Mutating a nanobody against an AbiEii/AbiGii toxin

The binder covers a surface of helices and loops on a bacterial nucleotidyl transferase of the AbiEii/AbiGii toxin family, where three separate stretches of the chain come together.

Target sequence: MRGIDKFKERFAGHDGEYVLIGGGACDLLFGEAGQDFRATKDLDLVLLVEALTPEFGRVFWDFVKEGGYENRQKSGGKPQFYRFSKPEDPAFPAMLELFARTDVDLRDAESGLMPIHIDDEVSSLSAILLDEEYYRLLVENRTSAGGVAVLSVEGLIPFKAKAWLDLSARRAGDQAVDEKSVKKHRNDVCRLATLLAGGEHPAMSEGVRADMRRFLEAYESDPVDPKALKIKGVGAQQVVEVLKSVYLR

Starting nanobody: DVQLVESGGGLVHPGGSLRLSCAASGRTLSNYAMGWFRQAPGKDREFVAAIGWSGDITYYADSVQGRFTISRDNDKNSVYLQMNSLKPEDTAVYYCAASRYLLLFLNSEDNAYWGRGTQVTVSS

This is the structural model for those sequences.
């Protein structure tokens, strides 16, 4: 993944203050299993407000400045969503998407950071963190992959499932929905299921468990064919069985 | 660092039974799936049975379904294969394996610890 080495170098010693989620986290987790994920460009970064230090803020700001990113702030309110893109240095990640639940002063003596309006659907996974139960799920299911802090496989699956549920509800309400994003989240659950060991994992809240039950009812009725995702030797029913074992017991 | 040691192989007549055992040492296999594979002379190693870390999920190859039963005892860090109604085509070296990835484990040797194997021979 582009820019991961630069990121690791600059954020060494700060893995308690952030968590990678989304496609970047998946790519790293699949890499540890010797498997390919799908193409992804973005590092979706979540700041752990309870663990932040002033030093982390300086490190993050210096990283963005060194990379020469264009930056966009989705809104001026709390929580904050940021996108940093088009770095001048190709050794840097192609895009950083940042979620902060509370005010984090990432601005230094204002050298050109200007709010830019962006599409609300840039990172549906980051928006899920508005839910306190999902923020707790993220905090409680951190792990390491490729030398950086990531959300675990067990934590990523509920996020993908929740994203699918939210998009499906919008479609049922006749709102505009990107059908590729709907399929992508459900397909990613199938991919991530190949990295499960089969059994219960650390606790989820009742709300997250209820969402997983709703998701798996829908998933089971028309499951993803792993062969369509180029996953060999894995049957659709095996994926359903593993997911139910981990999330419904 | 993890050592898997199989036992319980031997010679048996068709229709007989054997129970294979696999003990792990070096570390506890928390969050590992366990399984049995076999390799007959001149053939590729093939999947026989797998069990998830909690013991609630089992998979069997079609050729052994209904005749073989996999089980595990996490307190003893062990996995077992009860083989009933044995046939000459069950003759093989049987390998115990452990993996963090239940479904990848069924199809890939690269993500598993392997035992040295135990011979099972079914002959008239």
């Amino acid at each position: 993944m582009r820019g991961i080495d630069k990121f690791k170098e600059r954020f060494a010693g700060h893995d308690g203050e952030y968590v990678l989620i989304g496609g970047g986290a998946c790519d790293l987790l699949f890499g540890e299993a010797g498997q390919d994920f799908r193409a992804t460009k973005d590092l979706d970064l979540v700041l752990l407000v309870e663990a932040l230090t002033p030093e982390f803020g300086r490190v993050f700001w210096d990283f963005v400045k060194e990379g020469g990113y264009e930056n966009r702030q989705k809104s001026g309110g709390k929580p904050q969503f940021y996108r940093f893109s088009k770095p001048e240095d190709p050794a840097f990640p192609a895009m950083l998407e940042l979620f902060a639940r509370t005010d984090v002063d990432l601005r230094d003596a204002e050298s050109g950071l200007m709010p830019i309006h962006i599409d609300d659907e840039v990172s549906s996974l980051s928006a899920i963190l508005l839910d306190e139960e999902y923020y707790r799920l993220l905090v409680e299911n951190r792990t390491s992959a490729g030398g950086v802090a990531v959300l675990s496989v067990e934590g990523l699956i509920p996020f993908k499932a929740k994203a699918w549920l939210d998009l499906s509800a919008r479609r049922a309400g006749d709102q505009a929905v990107d059908e590729k994003s709907v399929k992508k989240h459900r397909n990613d659950v199938c991919r991530l299921a190949t990295l499960l060991a089969g059994g219960e994992h650390p606790a989820m809240s009742e709300g997250v468990r209820a969402d997983m039950r709703r998701f798996l009812e829908a998933y089971e009725s028309d499951p993803v064919d792993p062969k369509a995702l180029k996953i060999k030797g894995v049957g659709a029913q095996q994926v359903v069985e593993v997911l139910k074992s981990v999330y419904l017991r | 660092d993890v050592q898997l040691v199989e036992s319980g192989g031997g010679l048996v007549h068709p229709g007989g039974s054997l129970r294979l055992s696999c003990a792990a040492s070096g570390r506890t296999l928390s969050n590992y799936a366990m399984g049995w594979f076999r390799q007959a002379p001149g053939k590729d190693r093939e999947f026989v049975a797998a069990i998830g870390w909690s013991g609630d999920i089992t998979y069997y190859a079609d050729s052994v379904q209904g005749r073989f039963t996999i089980s595990r005892d996490n307190d003893k860090n062990s996995v077992y294969l009860q083989m009933n109604s044995l046939k000459p085509e069950d003759t093989a070296v049987y390998y115990c394996a452990a993996s963090r990835y239940l479904l990848l484990f069924l199809n890939s040797e690269d993500n598993a610890y392997w035992g040295r194997g135990t011979q099972v021979t079914v002959s008239s």

Residues are numbered sequentially along each chain, not by an antibody scheme. Every mutation is in the binder, and each design is made from and compared with the template, the best design so far. All structures and outcomes come from computation rather than experiment.

1. What does S54D/I57T do in CDR2? It is predicted to weaken binding greatly. The binder's S54 and W53 had made backbone hydrogen bonds to the target's A197–G198 loop, and these are lost. T57 hydrogen-bonds to target S245 but gives up isoleucine's packing against V242. Losing the backbone pairing probably matters, though neither mutation can be blamed alone.

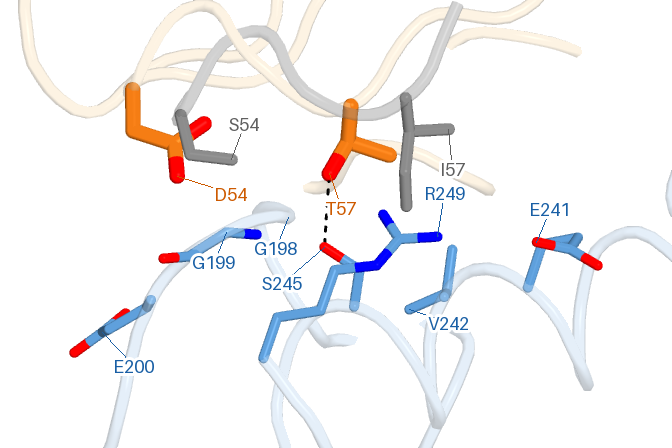
S54D/I57T near target G198, V242 and S245, with old side chains gray, new ones orange and target residues blue. Throughout, dashed lines are the polar contacts of just the one model drawn; the text follows the consensus of the predictions, so the two can differ.

2. How does G52Q/I57E/Y59L/L102V, spanning CDR2 and CDR3, fare? It ranks far lower, and no reliable pose emerges. In the template, I57 rests on target V242, and Y59 hydrogen-bonds to the backbone of target Q238. Placing a charge at the first site and removing the hydroxyl at the second are both plausible costs.

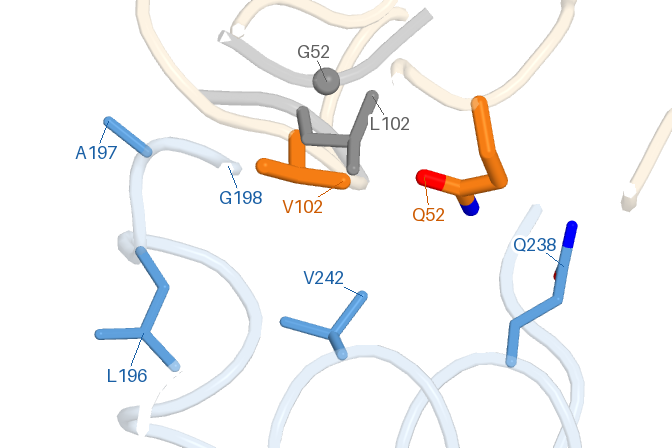
G52Q and L102V with target L196, A197, G198 and Q238.

3. What follows from I57V alone? The calculation disfavors it. Valine, one carbon smaller, lies against target E241 where isoleucine reached V242 and S245. In this template, the extra carbon seems to give a better fit along that helix.

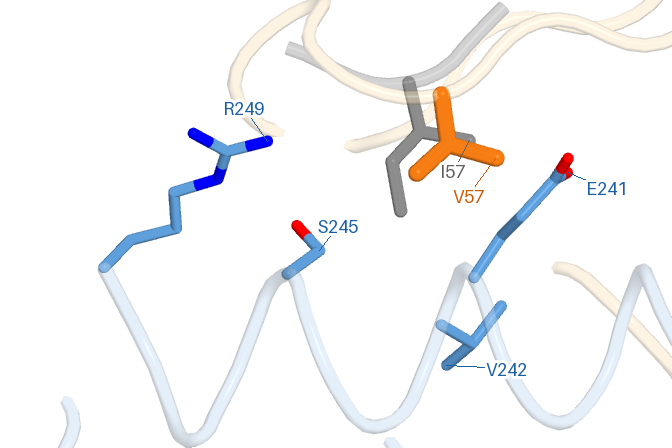
I57V beside target E241, V242 and S245.

4. Where does D56E/I57G/L103T/L104S rank? It falls far below the template, with no dependable placement on the target. The template's CDR3 sets L103 among target T194, V234, Q238, V239 and V242, and L104 against Q35, T194 and L195. Small polar replacements would cover this partly nonpolar surface poorly, although the CDR2 mutations may also contribute.

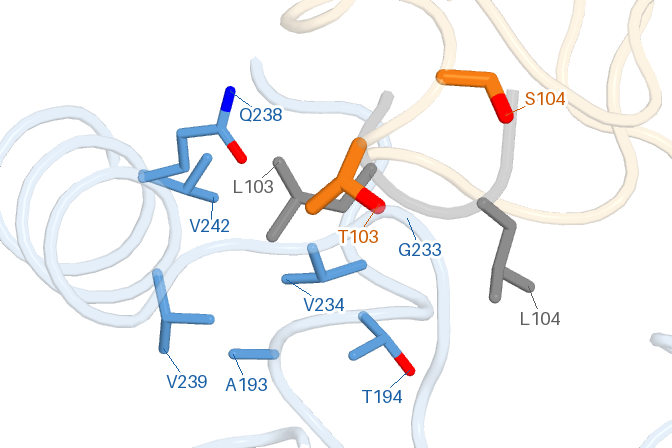
L103T and L104S with target T194, V234, V239 and V242.

5. What is the effect of G52L/Y59T in CDR2? It is predicted to impair binding. Both new side chains reach target Q238, but the pose shifts. The binder's R100 gains a backbone hydrogen bond to target G198, while W53 loses its bonds to A197 and G198. Glycine lay close to that loop, so leucine may be pushing CDR2 away.

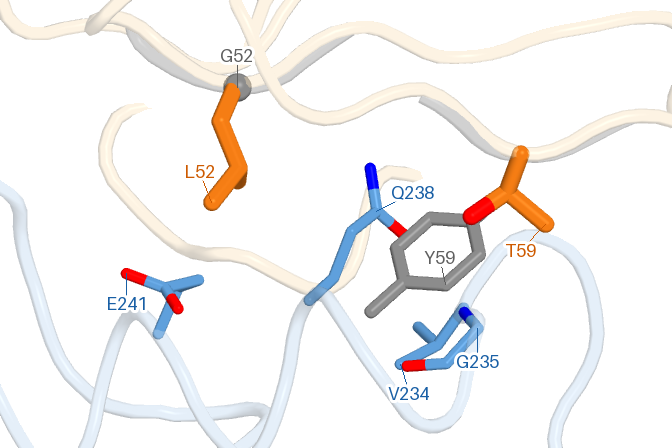
G52L/Y59T near target V234 and Q238, with the old binder laid onto the new pose.

6. How does the calculation treat L103K in CDR3? It strongly disfavors the mutation and finds no convincing pose. Leucine had nestled against target V234, V239 and V242. Lysine also has a hydrocarbon stem, but burying its charged tip among valines would be costly. This single change suggests that position 103 is a hydrophobic anchor.

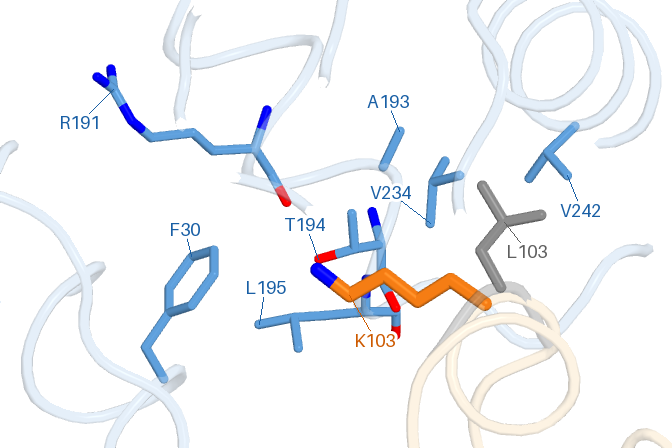
L103K laid onto the earlier pose, near target T194, V234 and V242.

7. What happens with Y59F/Y101R/L104V/N107D, across CDR2 and CDR3? Predicted binding is much weaker. Lacking a hydroxyl, F59 loses the hydrogen bond to target Q238 and meets V242 instead. R101 keeps tyrosine's contact with target L195 but not A33, and the shorter V104 has no lasting contact. Several small losses may be adding up.

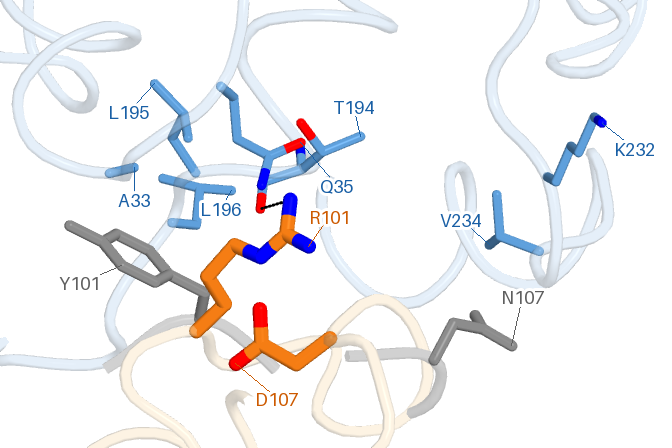
Y101R and N107D with target A33, L195 and K232.

8. How does S108N/N111K, late in CDR3, compare? It ranks higher and becomes the template. K111 leans on target A33, replacing asparagine's hydrogen bond to that backbone, and N108 grazes target Q35. The binder's S54 also gains a hydrogen bond to target G198. Lysine's long stem may suit the small nonpolar alanine, but the pair shares the credit.

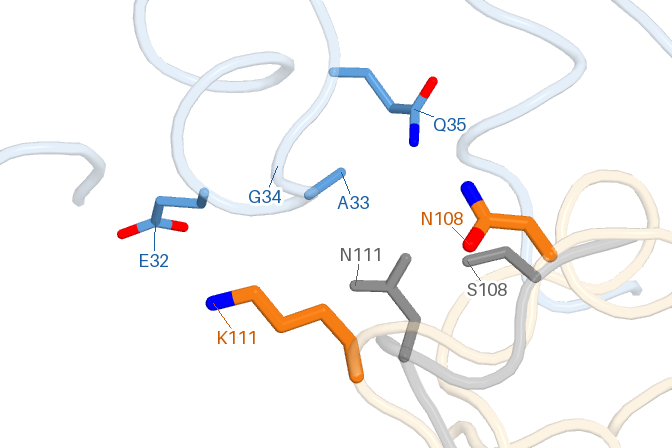
S108N/N111K beside target E32, A33, G34 and Q35.

9. What does G52S/L103H do to this template? It is predicted to impair binding severely, and the pose becomes uncertain. A polar histidine ring in CDR3 probably fits target V234 and V239 less well than leucine, in keeping with L103K. Serine could also crowd the space beside target A197.

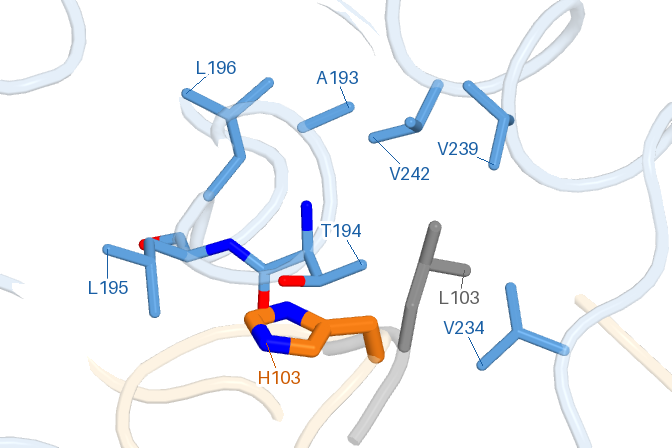
L103H laid onto the earlier pose, among target T194, V234, V239 and V242.

10. What comes of rewriting a run of CDR3 as Y101R/L102M/L103T/L104S? The design ranks far lower and has no trustworthy pose. The original tyrosine and leucines covered target A33, T194, L195, A197 and the valine patch. Stripping away much of their hydrophobic surface is the likely cause, but the individual effects cannot be separated.

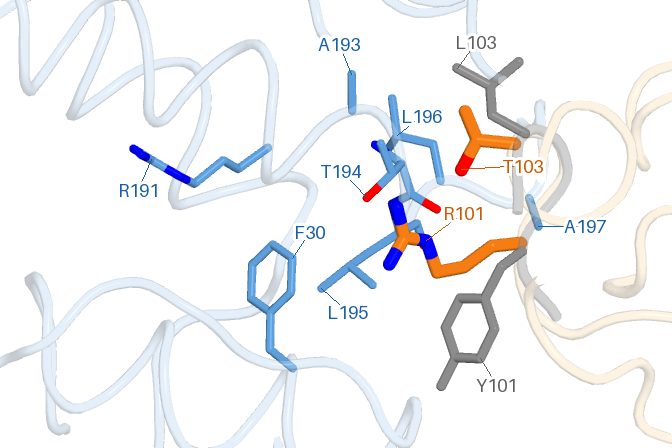
Y101R and L103T laid onto the earlier pose, near target T194, L195 and A197.

11. Is D56S/L102D/L103I/L106G favored or disfavored? It is heavily disfavored, with no settled pose to inspect. Serine removes the CDR2 charge that paired with target R249, and aspartate puts a charge where CDR3's L102 lay on target A197. Isoleucine keeps position 103 hydrophobic, but in this company its suitability cannot be judged.

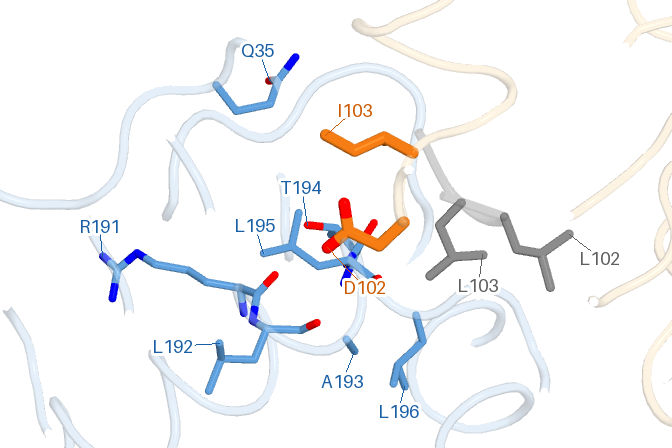
L102D and L103I laid onto the earlier pose, near target T194, L195 and L196.

12. What does W53A in CDR2 bring? It is predicted to strengthen binding and is carried forward. The backbone hydrogen bonds to target A197 and G198 survive, and alanine sits against A197 where tryptophan lay on G199. Those bonds need no indole ring, and a methyl group may fit more easily beside the loop.

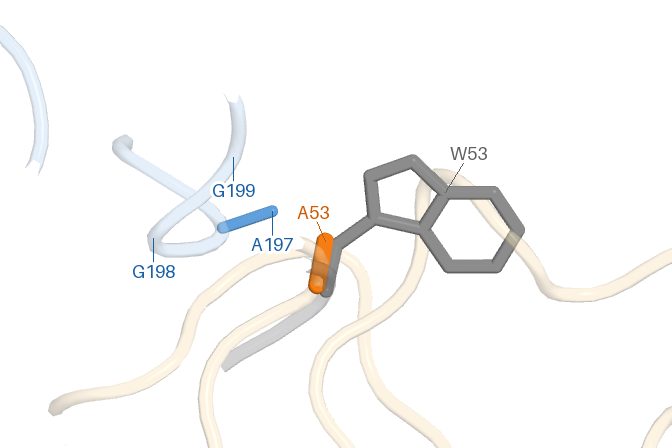
W53A against target A197, G198 and G199.

13. How does N31T/I57V/N107S/D110A, touching all three CDRs, perform? The calculation favors it, making it the new template. V57 keeps target E241 and S245 but releases V242, and S107 loses asparagine's hydrogen bond to target K232. Among other shifts, the binder's A33 meets target A197, D56 hydrogen-bonds to target S245, and L103 regains target T194. Since I57V alone ranked lower earlier, its effect may depend on its surroundings or be outweighed here.

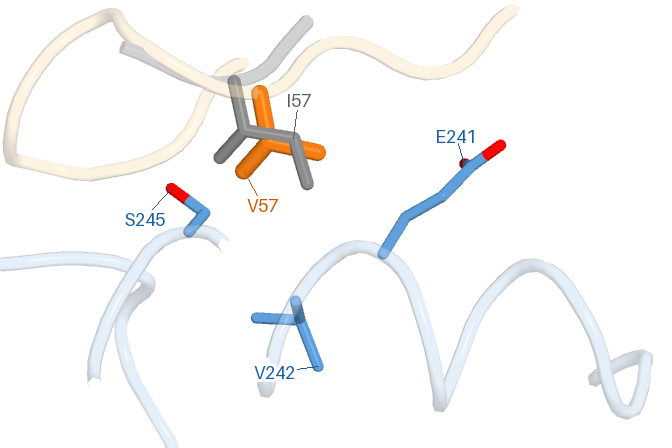
I57V with target E241, V242 and S245.

14. What does D56L change in CDR2? The ranking stays about the same, so the template is retained. Leucine loses the hydrogen bond to target S245 but still lies along R249. Contact with arginine's hydrocarbon stem may compensate, suggesting that a negative charge is dispensable here.

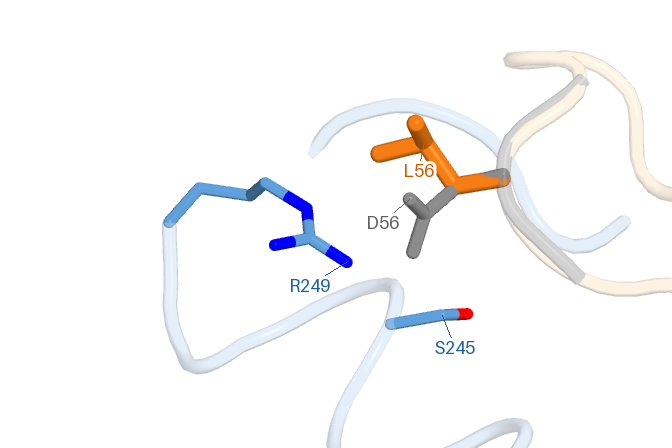
D56L beside target S245 and R249.

15. Where does T31S/A53G/Y101R/E109G, spread over the three CDRs, land? It ranks much lower. G53 keeps its backbone bonds but has no methyl group to set against target A197. R101 hydrogen-bonds to target L195 yet leaves target A33, and the binder's K111 loses its bond to target E32. Reduced packing and the flexibility of added glycines could both contribute.

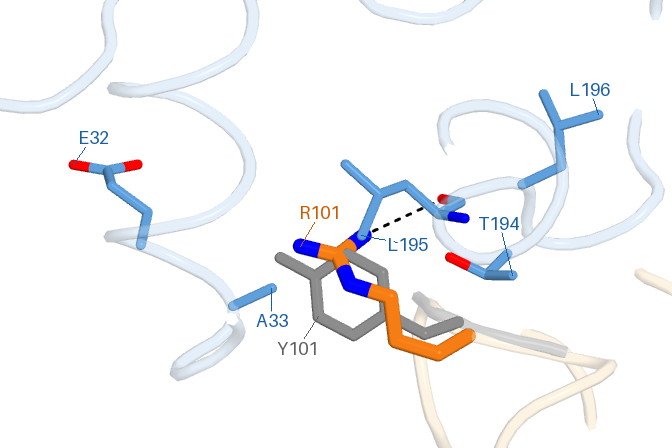
Y101R near target E32, A33 and L195.

16. What results from R100F/S107Q in CDR3? Predicted binding is essentially unchanged, and the template stands. F100 keeps the backbone hydrogen bond to target A197, which needs no particular side chain. Q107 bonds to the backbone of target K232 and touches V234, while the binder's E109 bonds to target Q35. L103 loses target Q238, but the contacts do not clearly explain why the gains bring nothing.

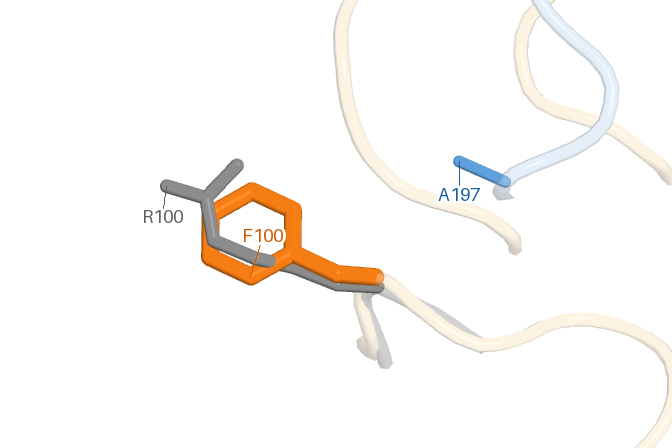
R100F beside target A197.

The best overall is design 13, which carries N31T/W53A/I57V/N107S/S108N/D110A/N111K. It ranks far above the start and has a confidently predicted interface.

Final sequence: DVQLVESGGGLVHPGGSLRLSCAASGRTLSTYAMGWFRQAPGKDREFVAAIGASGDVTYYADSVQGRFTISRDNDKNSVYLQMNSLKPEDTAVYYCAASRYLLLFLSNEAKAYWGRGTQVTVSS

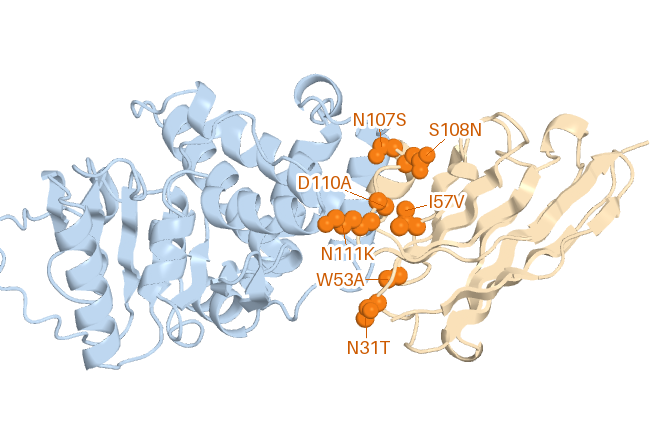
The final complex, with the target pale blue, the binder pale orange and side chains that differ from the start as orange spheres.

The predictions favor a binder with a hydrophobic CDR3 center: L103 against target V234, V239 and V242, flanked by Y101 on target A33 and L195, L102 on A197, and L104 on Q35. They also favor backbone pairing between binder positions 53, 54, 100 and 102 and the target's L196–G198 loop, with alanine preferred to tryptophan at 53.

Around this core, the favored designs keep Y59 bonded to target Q238, an aliphatic residue at 57, and the N108/K111 pair near the target's E32–Q35 stretch. Binder position 56 accepts aspartate or leucine, and 100 and 107 also tolerate change.

The clearest thing to avoid is a charge, and probably any polar side chain, at 103. Designs that replace G52, shrink L104 or introduce Y101R also consistently rank lower, though those mutations appear only in combination with others.